Editing a nanobody against a DUF982 protein

The target is a DUF982 domain-containing protein from the Sinorhizobium/Ensifer group.

Target sequence: MYEIPWSKPVNINMLDGRCRTVVGPLDAMHCLQSEWPVRDGAYYGCAIRACNAALKRRKRPEDARAAFIAALREAFLTVVPMQEEGHGPRPLE

Starting nanobody, numbered sequentially along the chain: QVQLVESGGGLVQAGGSLRLSCAASRRLSSSYAMAWFRQAPGKEREFVAKISGSGDKTTYGDSVKGRFTISRDNAEYLVYLQMDSLKPEDTAVYYCAAVDLSRAGYSRVPEVYWGQGTQVTVSS

Predicted structure:
Amino acid sequence: MYEIPWSKPVNINMLDGRCRTVVGPLDAMHCLQSEWPVRDGAYYGCAIRACNAALKRRKRPEDARAAFIAALREAFLTVVPMQEEGHGPRPLE
Amino acid sequence: QVQLVESGGGLVQAGGSLRLSCAASRRLSSSYAMAWFRQAPGKEREFVAKISGSGDKTTYGDSVKGRFTISRDNAEYLVYLQMDSLKPEDTAVYYCAAVDLSRAGYSRVPEVYWGQGTQVTVSS
């Protein structure tokens, strides 16, 4: 199974102090299954299903991104504003 | 818009007890889950406890299970954290948080509200 990168990654303040950059539904599945602080909720389940559906080409990757952000908020995790990890996110003219 | 205000923090000796309160600026429906987090200096913010909107489902972090109890009073718009058998390692700033889960299964992303925190210090 291959990653389907989102147009914009999701930067997360993890509870261990790391900034975790999640780049698409495959990376998000790993984060949800291995790094999630509380695996109990409707938005958690929706994010798992949405990311899996995106990987199977049944859902747009950007819809899975929205479901992932909802699960972050349910878990009380913070989305960090996009910062460059290099010459990053300047808009194209 | 919801404002959350924690209170009840302070200095307590090890083995003692303390009760934290979290007051919301307006009535929060039973669709709001509430949680307590804590952060000690130089450490990550740690999950402490979560309570469902109805109050019937609670979840605890492993380090506090059996010693801390979360409860809520929806009539008073309050959430409590009863902390018993306190240890020096419980020293931290404690934060209250709320999230509206009424739109689960819809495309809208829930909004999370955080309090400013209250200091708890446990001396040996």

All structures and binding outcomes here come from computation, not experiment.

Trial 1 makes A97L/V99Y/V109W in the binder's CDR3. Ala97 and Val99 rest against Phe76 in a target loop, and Val109 lies on the target's helical Ile69, Ala70 and Arg73. The variant is predicted to bind more weakly than the starting design. It has no reliable placement on the target, perhaps because three larger side chains overfill the space available.

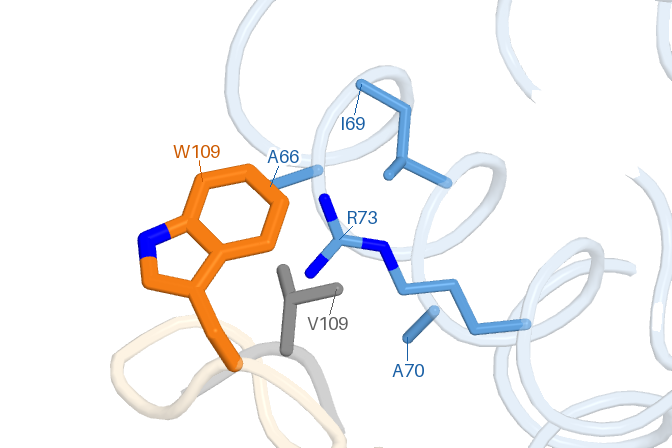
V109W overlaid on the earlier pose by target Ala66, Ile69, Ala70 and Arg73, with the old side chain gray, the new one orange and target residues blue. These views use one predicted model apiece and draw its polar contacts as dashes; the description keeps to bonds found in a majority of the models.

Trial 2 applies V99M/P110L/V112Y to the starting design. Val99 touches target Phe76, and Val112 touches Arg73 and Phe76. Pro110 sits against target Tyr43, Ala70 and Arg73, with its backbone hydrogen-bonded to the arginine. The combination is computed to be unfavorable. The binding geometry becomes uncertain, and losing the proline's restraint on CDR3 is one possible cause.

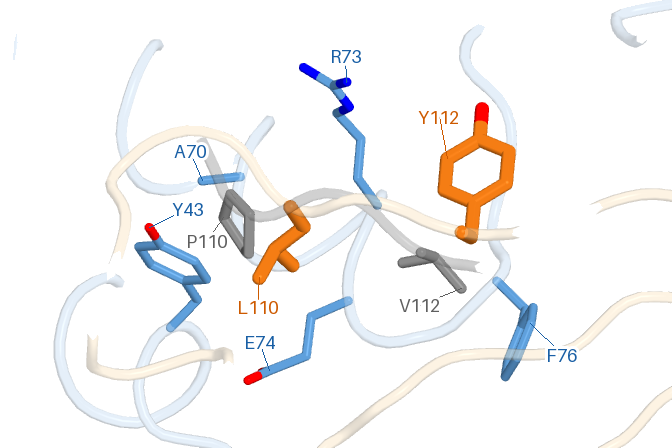
P110L/V112Y with target Tyr43, Ala70, Arg73, Glu74 and Phe76.

Trial 3 is M34S/A104P/V112F. Met34 in CDR1 has no consistent contact, Ala104 in CDR3 meets target Tyr43 through packing and a backbone hydrogen bond, and Val112 lies on Arg73 and Phe76. This design is predicted to bind much more tightly and becomes the best design so far.

Pro104 gives up the hydrogen bond but covers target Ala42 as well as Tyr43. Phe112 keeps the valine's partners, and Ser34 grazes Phe76. Binder Val109 reaches target Ala66, while binder Phe37 loses its packing on Leu15 and Ala97 eases away from Phe76. A stiffer loop and a broad ring against the target's arginine and phenylalanine could both help, though the edits cannot be credited separately. All three carry forward.

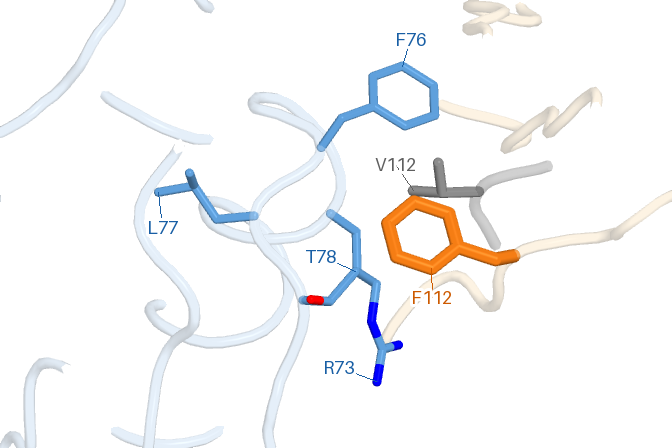
V112F with target Arg73, Phe76, Leu77 and Thr78.

Trial 4 introduces A97G/L101R/F112Y, all in CDR3. Ala97 only brushes target Phe76, Leu101 lies against Tyr43 and Glu74, and Phe112 covers Arg73 and Phe76. Predicted binding is much weaker than for the best design so far. No dependable pose emerges, so although arginine might pair with target Glu74, there is no evidence that it does.

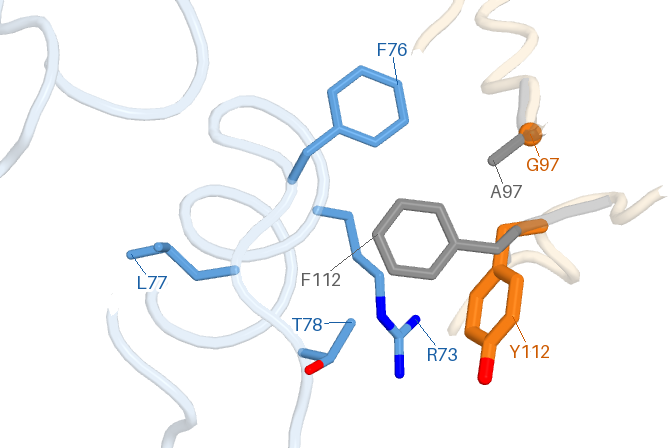
F112Y/A97G overlaid on the earlier pose, with target Arg73, Phe76, Leu77 and Thr78.

Trial 5, R103I/P104F/G105V, rewrites the CDR3 stretch facing target Tyr43. Arg103 hydrogen-bonds to that tyrosine through its backbone, Pro104 rests on it and Ala42, and Gly105 skims it. The edits are computed to be strongly unfavorable. The complex is poorly defined, possibly because bulky residues cannot reproduce a turn shaped by proline and glycine.

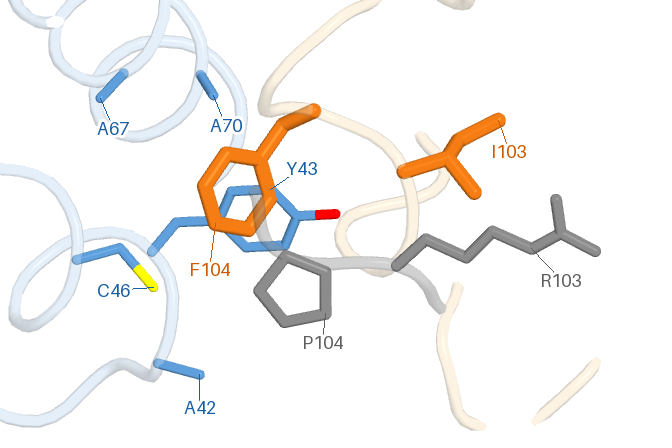
P104F/R103I overlaid on the earlier pose, with target Ala42, Tyr43, Cys46, Ala67 and Ala70.

In trial 6, P104L/F112Y replaces the proline on target Ala42 and Tyr43 and the phenylalanine on target Arg73 and Phe76. The variant is predicted to bind far more weakly. Its placement is unreliable. Leucine is still nonpolar but lacks proline's rigidity, and tyrosine adds a hydroxyl that needs a partner, so either edit could be responsible.

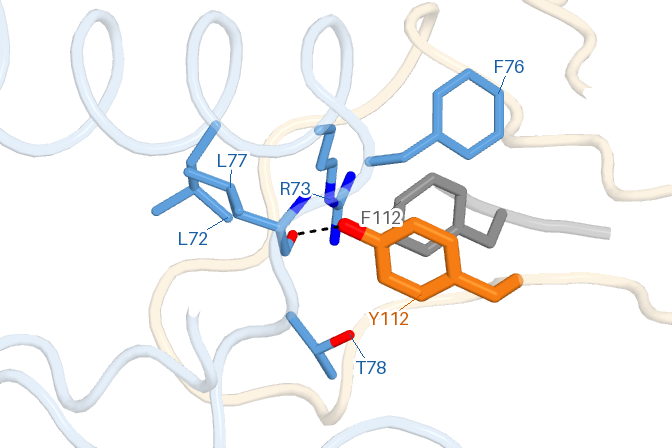
F112Y with target Leu72, Arg73, Phe76, Leu77 and Thr78.

Trial 7 pairs A33V/P104K. Ala33 in CDR1 sits against target Phe76, and Pro104 against Ala42 and Tyr43. Computation finds the pair highly unfavorable, with no trustworthy pose. Valine may crowd Phe76, while lysine puts a flexible, charged chain where a compact ring had fitted.

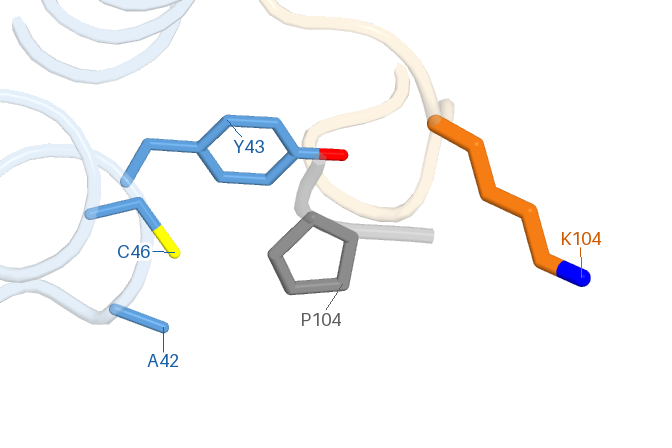
P104K overlaid on the earlier pose, with target Ala42, Tyr43 and Cys46.

Trial 8 makes A35Y/F112W. Both Ala35 in CDR1 and Phe112 in CDR3 touch target Phe76, and Phe112 also meets Arg73. The result is predicted to bind much more weakly. The model settles on no clear arrangement, and a plausible reading is that the larger rings take up the room that Phe76 needs.

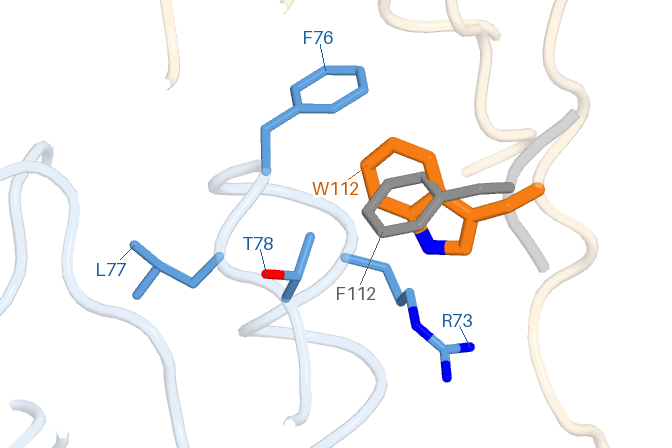
F112W overlaid on the earlier pose, with target Arg73, Phe76, Leu77 and Thr78.

Trial 9 is T59Y/V109I. Thr59 in CDR2 makes only glancing contact with Val38 in a target loop, while Val109 lies along the target helix at Ala66, Ile69 and Ala70. The pair is computed to be favorable, and both edits join the best design so far.

Tyr59 reaches target Leu15 and Pro37. Ile109 keeps the valine's partners and adds Arg73, and framework Arg45 of the binder picks up target Leu92. The gain probably reflects fuller coverage of nonpolar surface, though the share of each edit is unknown.

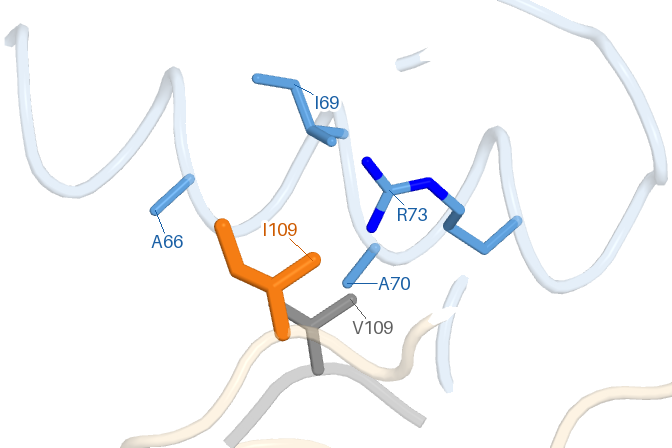
V109I with target Ala66, Ile69, Ala70 and Arg73.

Trial 10 applies V99T/L101D/R103Y. Val99 touches target Phe76, Leu101 touches Tyr43 and Glu74, and the Arg103 backbone bonds to Tyr43. This variant is predicted to bind far more weakly. Its contacts cannot be read with confidence, but threonine brings a hydroxyl to a nonpolar contact, and aspartate may be repelled by target Glu74.

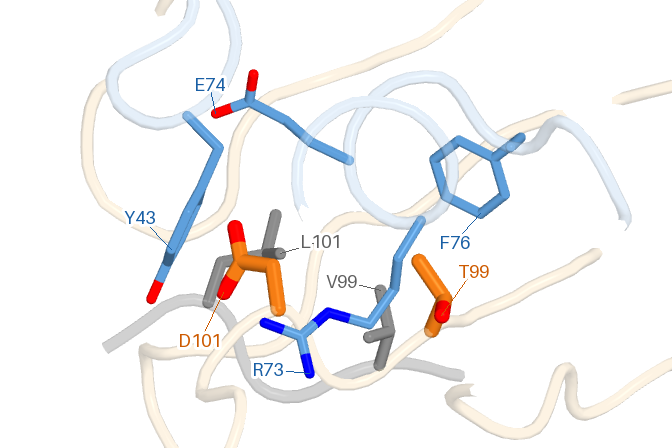
L101D/V99T with target Tyr43, Arg73, Glu74 and Phe76.

Trial 11 changes CDR3 with R103N/Y106S. Arg103 holds target Tyr43 by a backbone hydrogen bond, and Tyr106 has no lasting contact. The design is predicted to bind more tightly, so both edits are kept in the best design so far.

Asn103 preserves the bond, Ser106 remains off the target, and binder Arg45 loses its contact with target Leu92. The contacts do not explain the gain. Smaller polar residues may simply suit the loop's shape.

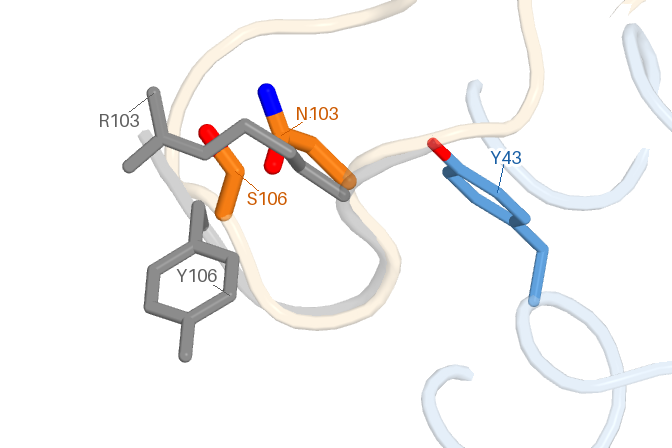
Y106S/R103N with target Tyr43.

Trial 12 makes Y59T/N103P. In the best design so far, Tyr59 rests on target Val38 and the Asn103 backbone bonds to Tyr43. The edits are computed to be very unfavorable.

Thr59 only grazes target Leu15, and Pro103, which has no amide hydrogen to donate, loses the bond. The binder's Ser102 backbone and Arg108 bond to Tyr43 instead, Pro104 reaches target Cys46, and Ile109 leaves Ile69. These new contacts apparently fail to make up for the lost packing and the rearranged loop.

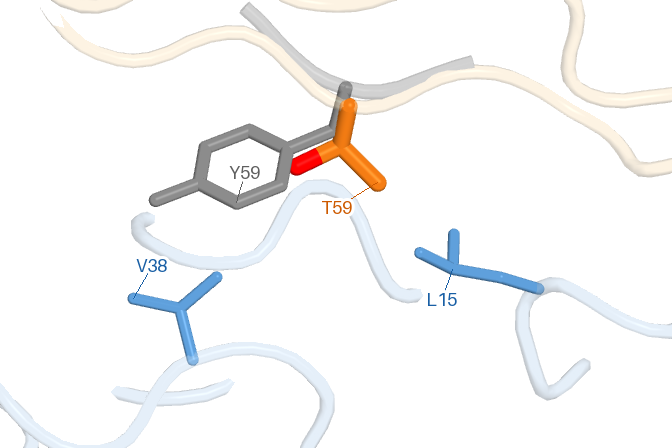
Y59T with target Leu15 and Val38.

Trial 13 is A33V/S102G. Ala33 lies against target Phe76, and Ser102 in CDR3 lightly touches Tyr43. Binding is predicted to be much weaker, and the pose is unresolved. As in trial 7, valine may be too large beside Phe76, although glycine could also loosen CDR3.

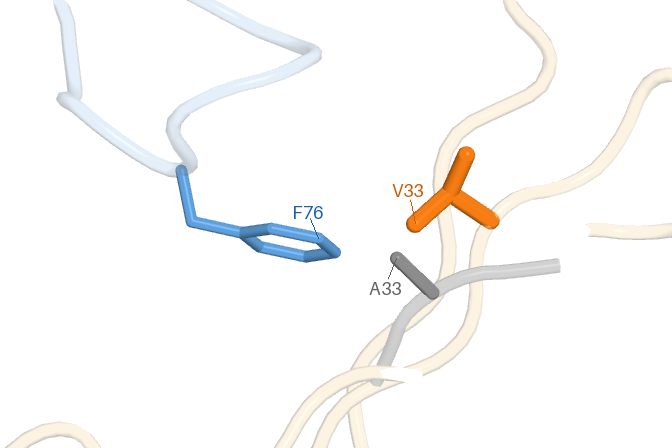
A33V with target Phe76.

Trial 14 combines Y59H/E111V/F112Y. Tyr59 covers target Val38, Glu111 in CDR3 just reaches Arg73, and Phe112 lies on Arg73 and Phe76. The set is computed to be strongly unfavorable. With no credible pose the cause stays open, but histidine offers less nonpolar surface and valine removes a negative charge near the target's arginine.

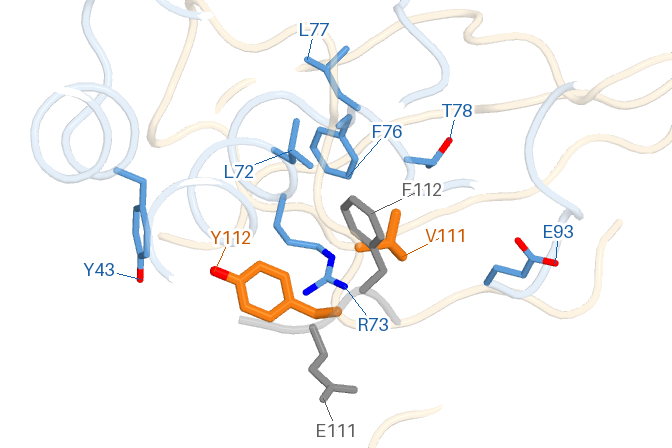
F112Y/E111V overlaid on the earlier pose, with target Tyr43, Leu72, Arg73, Phe76, Leu77, Thr78 and Glu93.

Trial 15 makes A35V/Y59I/F112Y. Ala35 touches target Phe76, Tyr59 touches Val38, and Phe112 touches Arg73 and Phe76. Again measured against the best design so far, the prediction is for far weaker binding. The complex is ill defined. Crowding around Phe76 would fit both this result and the larger edit at binder position 35 in trial 8.

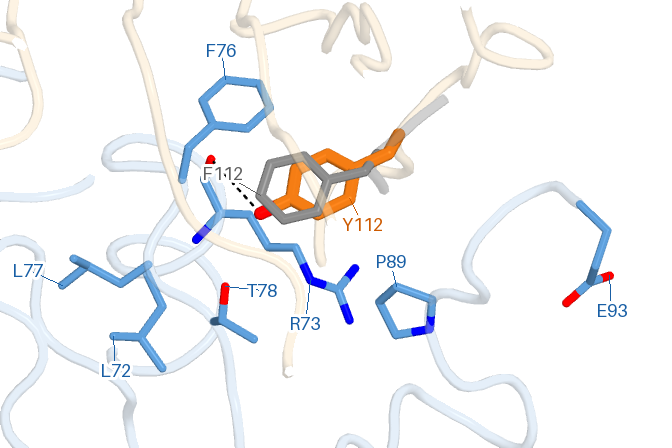
F112Y with target Leu72, Arg73, Phe76, Leu77, Thr78, Pro89 and Glu93.

Trial 16 places two tyrosines with S102Y/F112Y. Ser102 skims target Tyr43, and Phe112 sits on Arg73 and Phe76. The variant is predicted to bind much more weakly.

Tyr102 still only skims Tyr43. Tyr112 keeps its partners, adds target Thr78 and hydrogen-bonds to the Leu77 backbone. Binder Ala97 and Trp114 gain target Phe76 and Pro89 respectively, while Ile109 loses Ala70. The added contacts do not explain the drop. Every variant with Tyr112 has fared worse in the predictions, though always alongside other edits.

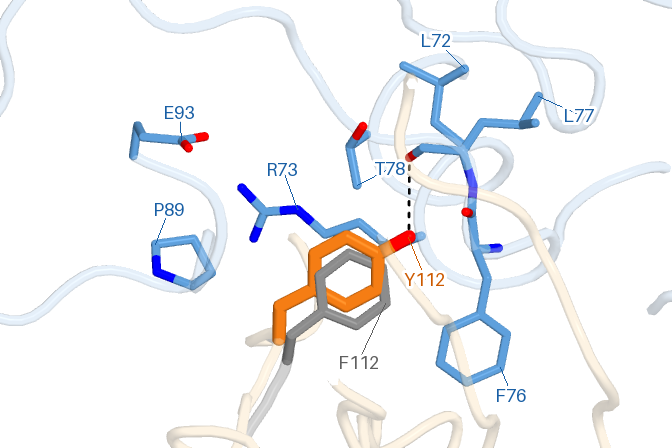
F112Y with target Leu72, Arg73, Phe76, Leu77, Thr78, Pro89 and Glu93.

Trial 17 is N103L/F112V. The Asn103 backbone bonds to target Tyr43, and Phe112 covers Arg73 and Phe76. This pair is computed to be highly unfavorable.

Both new residues retain those contacts. Binder Phe37 and Ala97 regain target Leu15 and Phe76 respectively, and Lys50 bonds to the target's Glu74 backbone. Valine presumably covers less surface than the ring did, which would agree with trial 3, but Leu103 may also contribute.

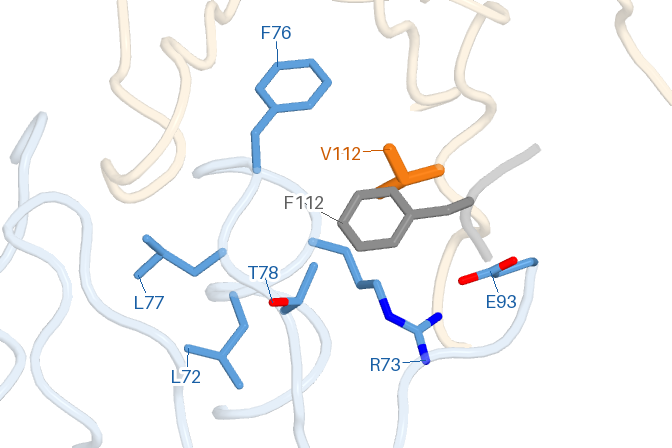
F112V with target Leu72, Arg73, Phe76, Leu77, Thr78 and Glu93.

Trial 18 applies Y59F/L101E/N103L. Tyr59 rests on target Val38, Leu101 on Tyr43 and Glu74, and Asn103 bonds to Tyr43 through its backbone. The design is predicted to bind far more weakly.

The binder shifts on the target. Phe59 touches Val38 and Asp40, Glu101 lies close to the like-charged Glu74, and Leu103 loses steady contact. Binder Ala97 gains Phe76 and Val99 gains Glu74, but Ala33 leaves Phe76 and Ile109 leaves Ala66 and Ile69. Charge repulsion is a likely contributor, consistent with the aspartate in trial 10.

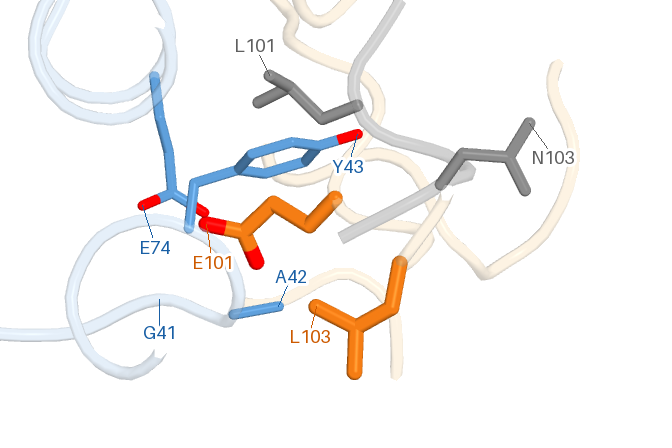
L101E/N103L with target Gly41, Ala42, Tyr43 and Glu74.

The best design overall comes from trial 11 and carries M34S/T59Y/R103N/A104P/Y106S/V109I/V112F. Its interface is modelled with confidence, and it is predicted to bind much more tightly than the starting nanobody.

Final sequence: QVQLVESGGGLVQAGGSLRLSCAASRRLSSSYASAWFRQAPGKEREFVAKISGSGDKTYYGDSVKGRFTISRDNAEYLVYLQMDSLKPEDTAVYYCAAVDLSNPGSSRIPEFYWGQGTQVTVSS

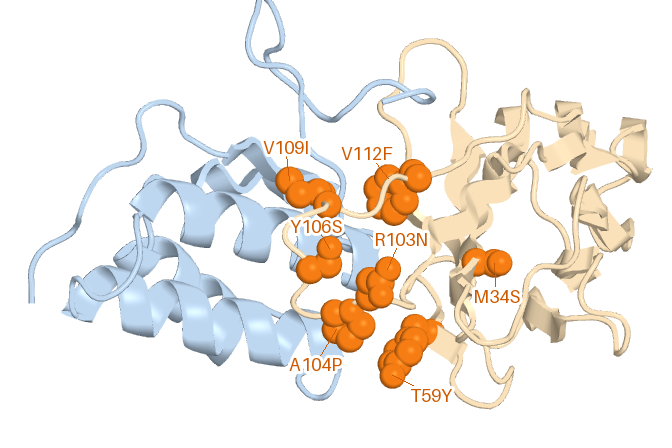
The final complex, with the target pale blue, the binder pale orange and side chains that differ from the start as orange spheres.

The predictions favor a snug, largely nonpolar pocket for target Phe76, lined by binder Ala33, Ala35, Phe37, Lys50, Val99 and Phe112. Positions 33 and 35 appear to need small side chains, and 112 does best as phenylalanine. Along the target helix from Ala66 to Arg73, they favor a medium aliphatic residue, Ile109, followed by Pro110 with its backbone bond to Arg73. Around target Tyr43, they favor nonpolar Leu101, compact Pro104 and a residue at 103, such as asparagine, that keeps the backbone hydrogen bond.

At the edges, binder Tyr59 covers target Val38 and Phe47 covers Leu15. Lys57 forms a salt bridge with target Asp40, Arg45 hydrogen-bonds to Thr78, and Lys50 bonds to the Ala75 backbone.

The predictions argue against added bulk around target Phe76 beyond Phe112, tyrosine or tryptophan at binder position 112, an acidic residue at 101 beside target Glu74, and replacing either CDR3 proline. Because every trial combines edits, these preferences for individual positions remain inferences.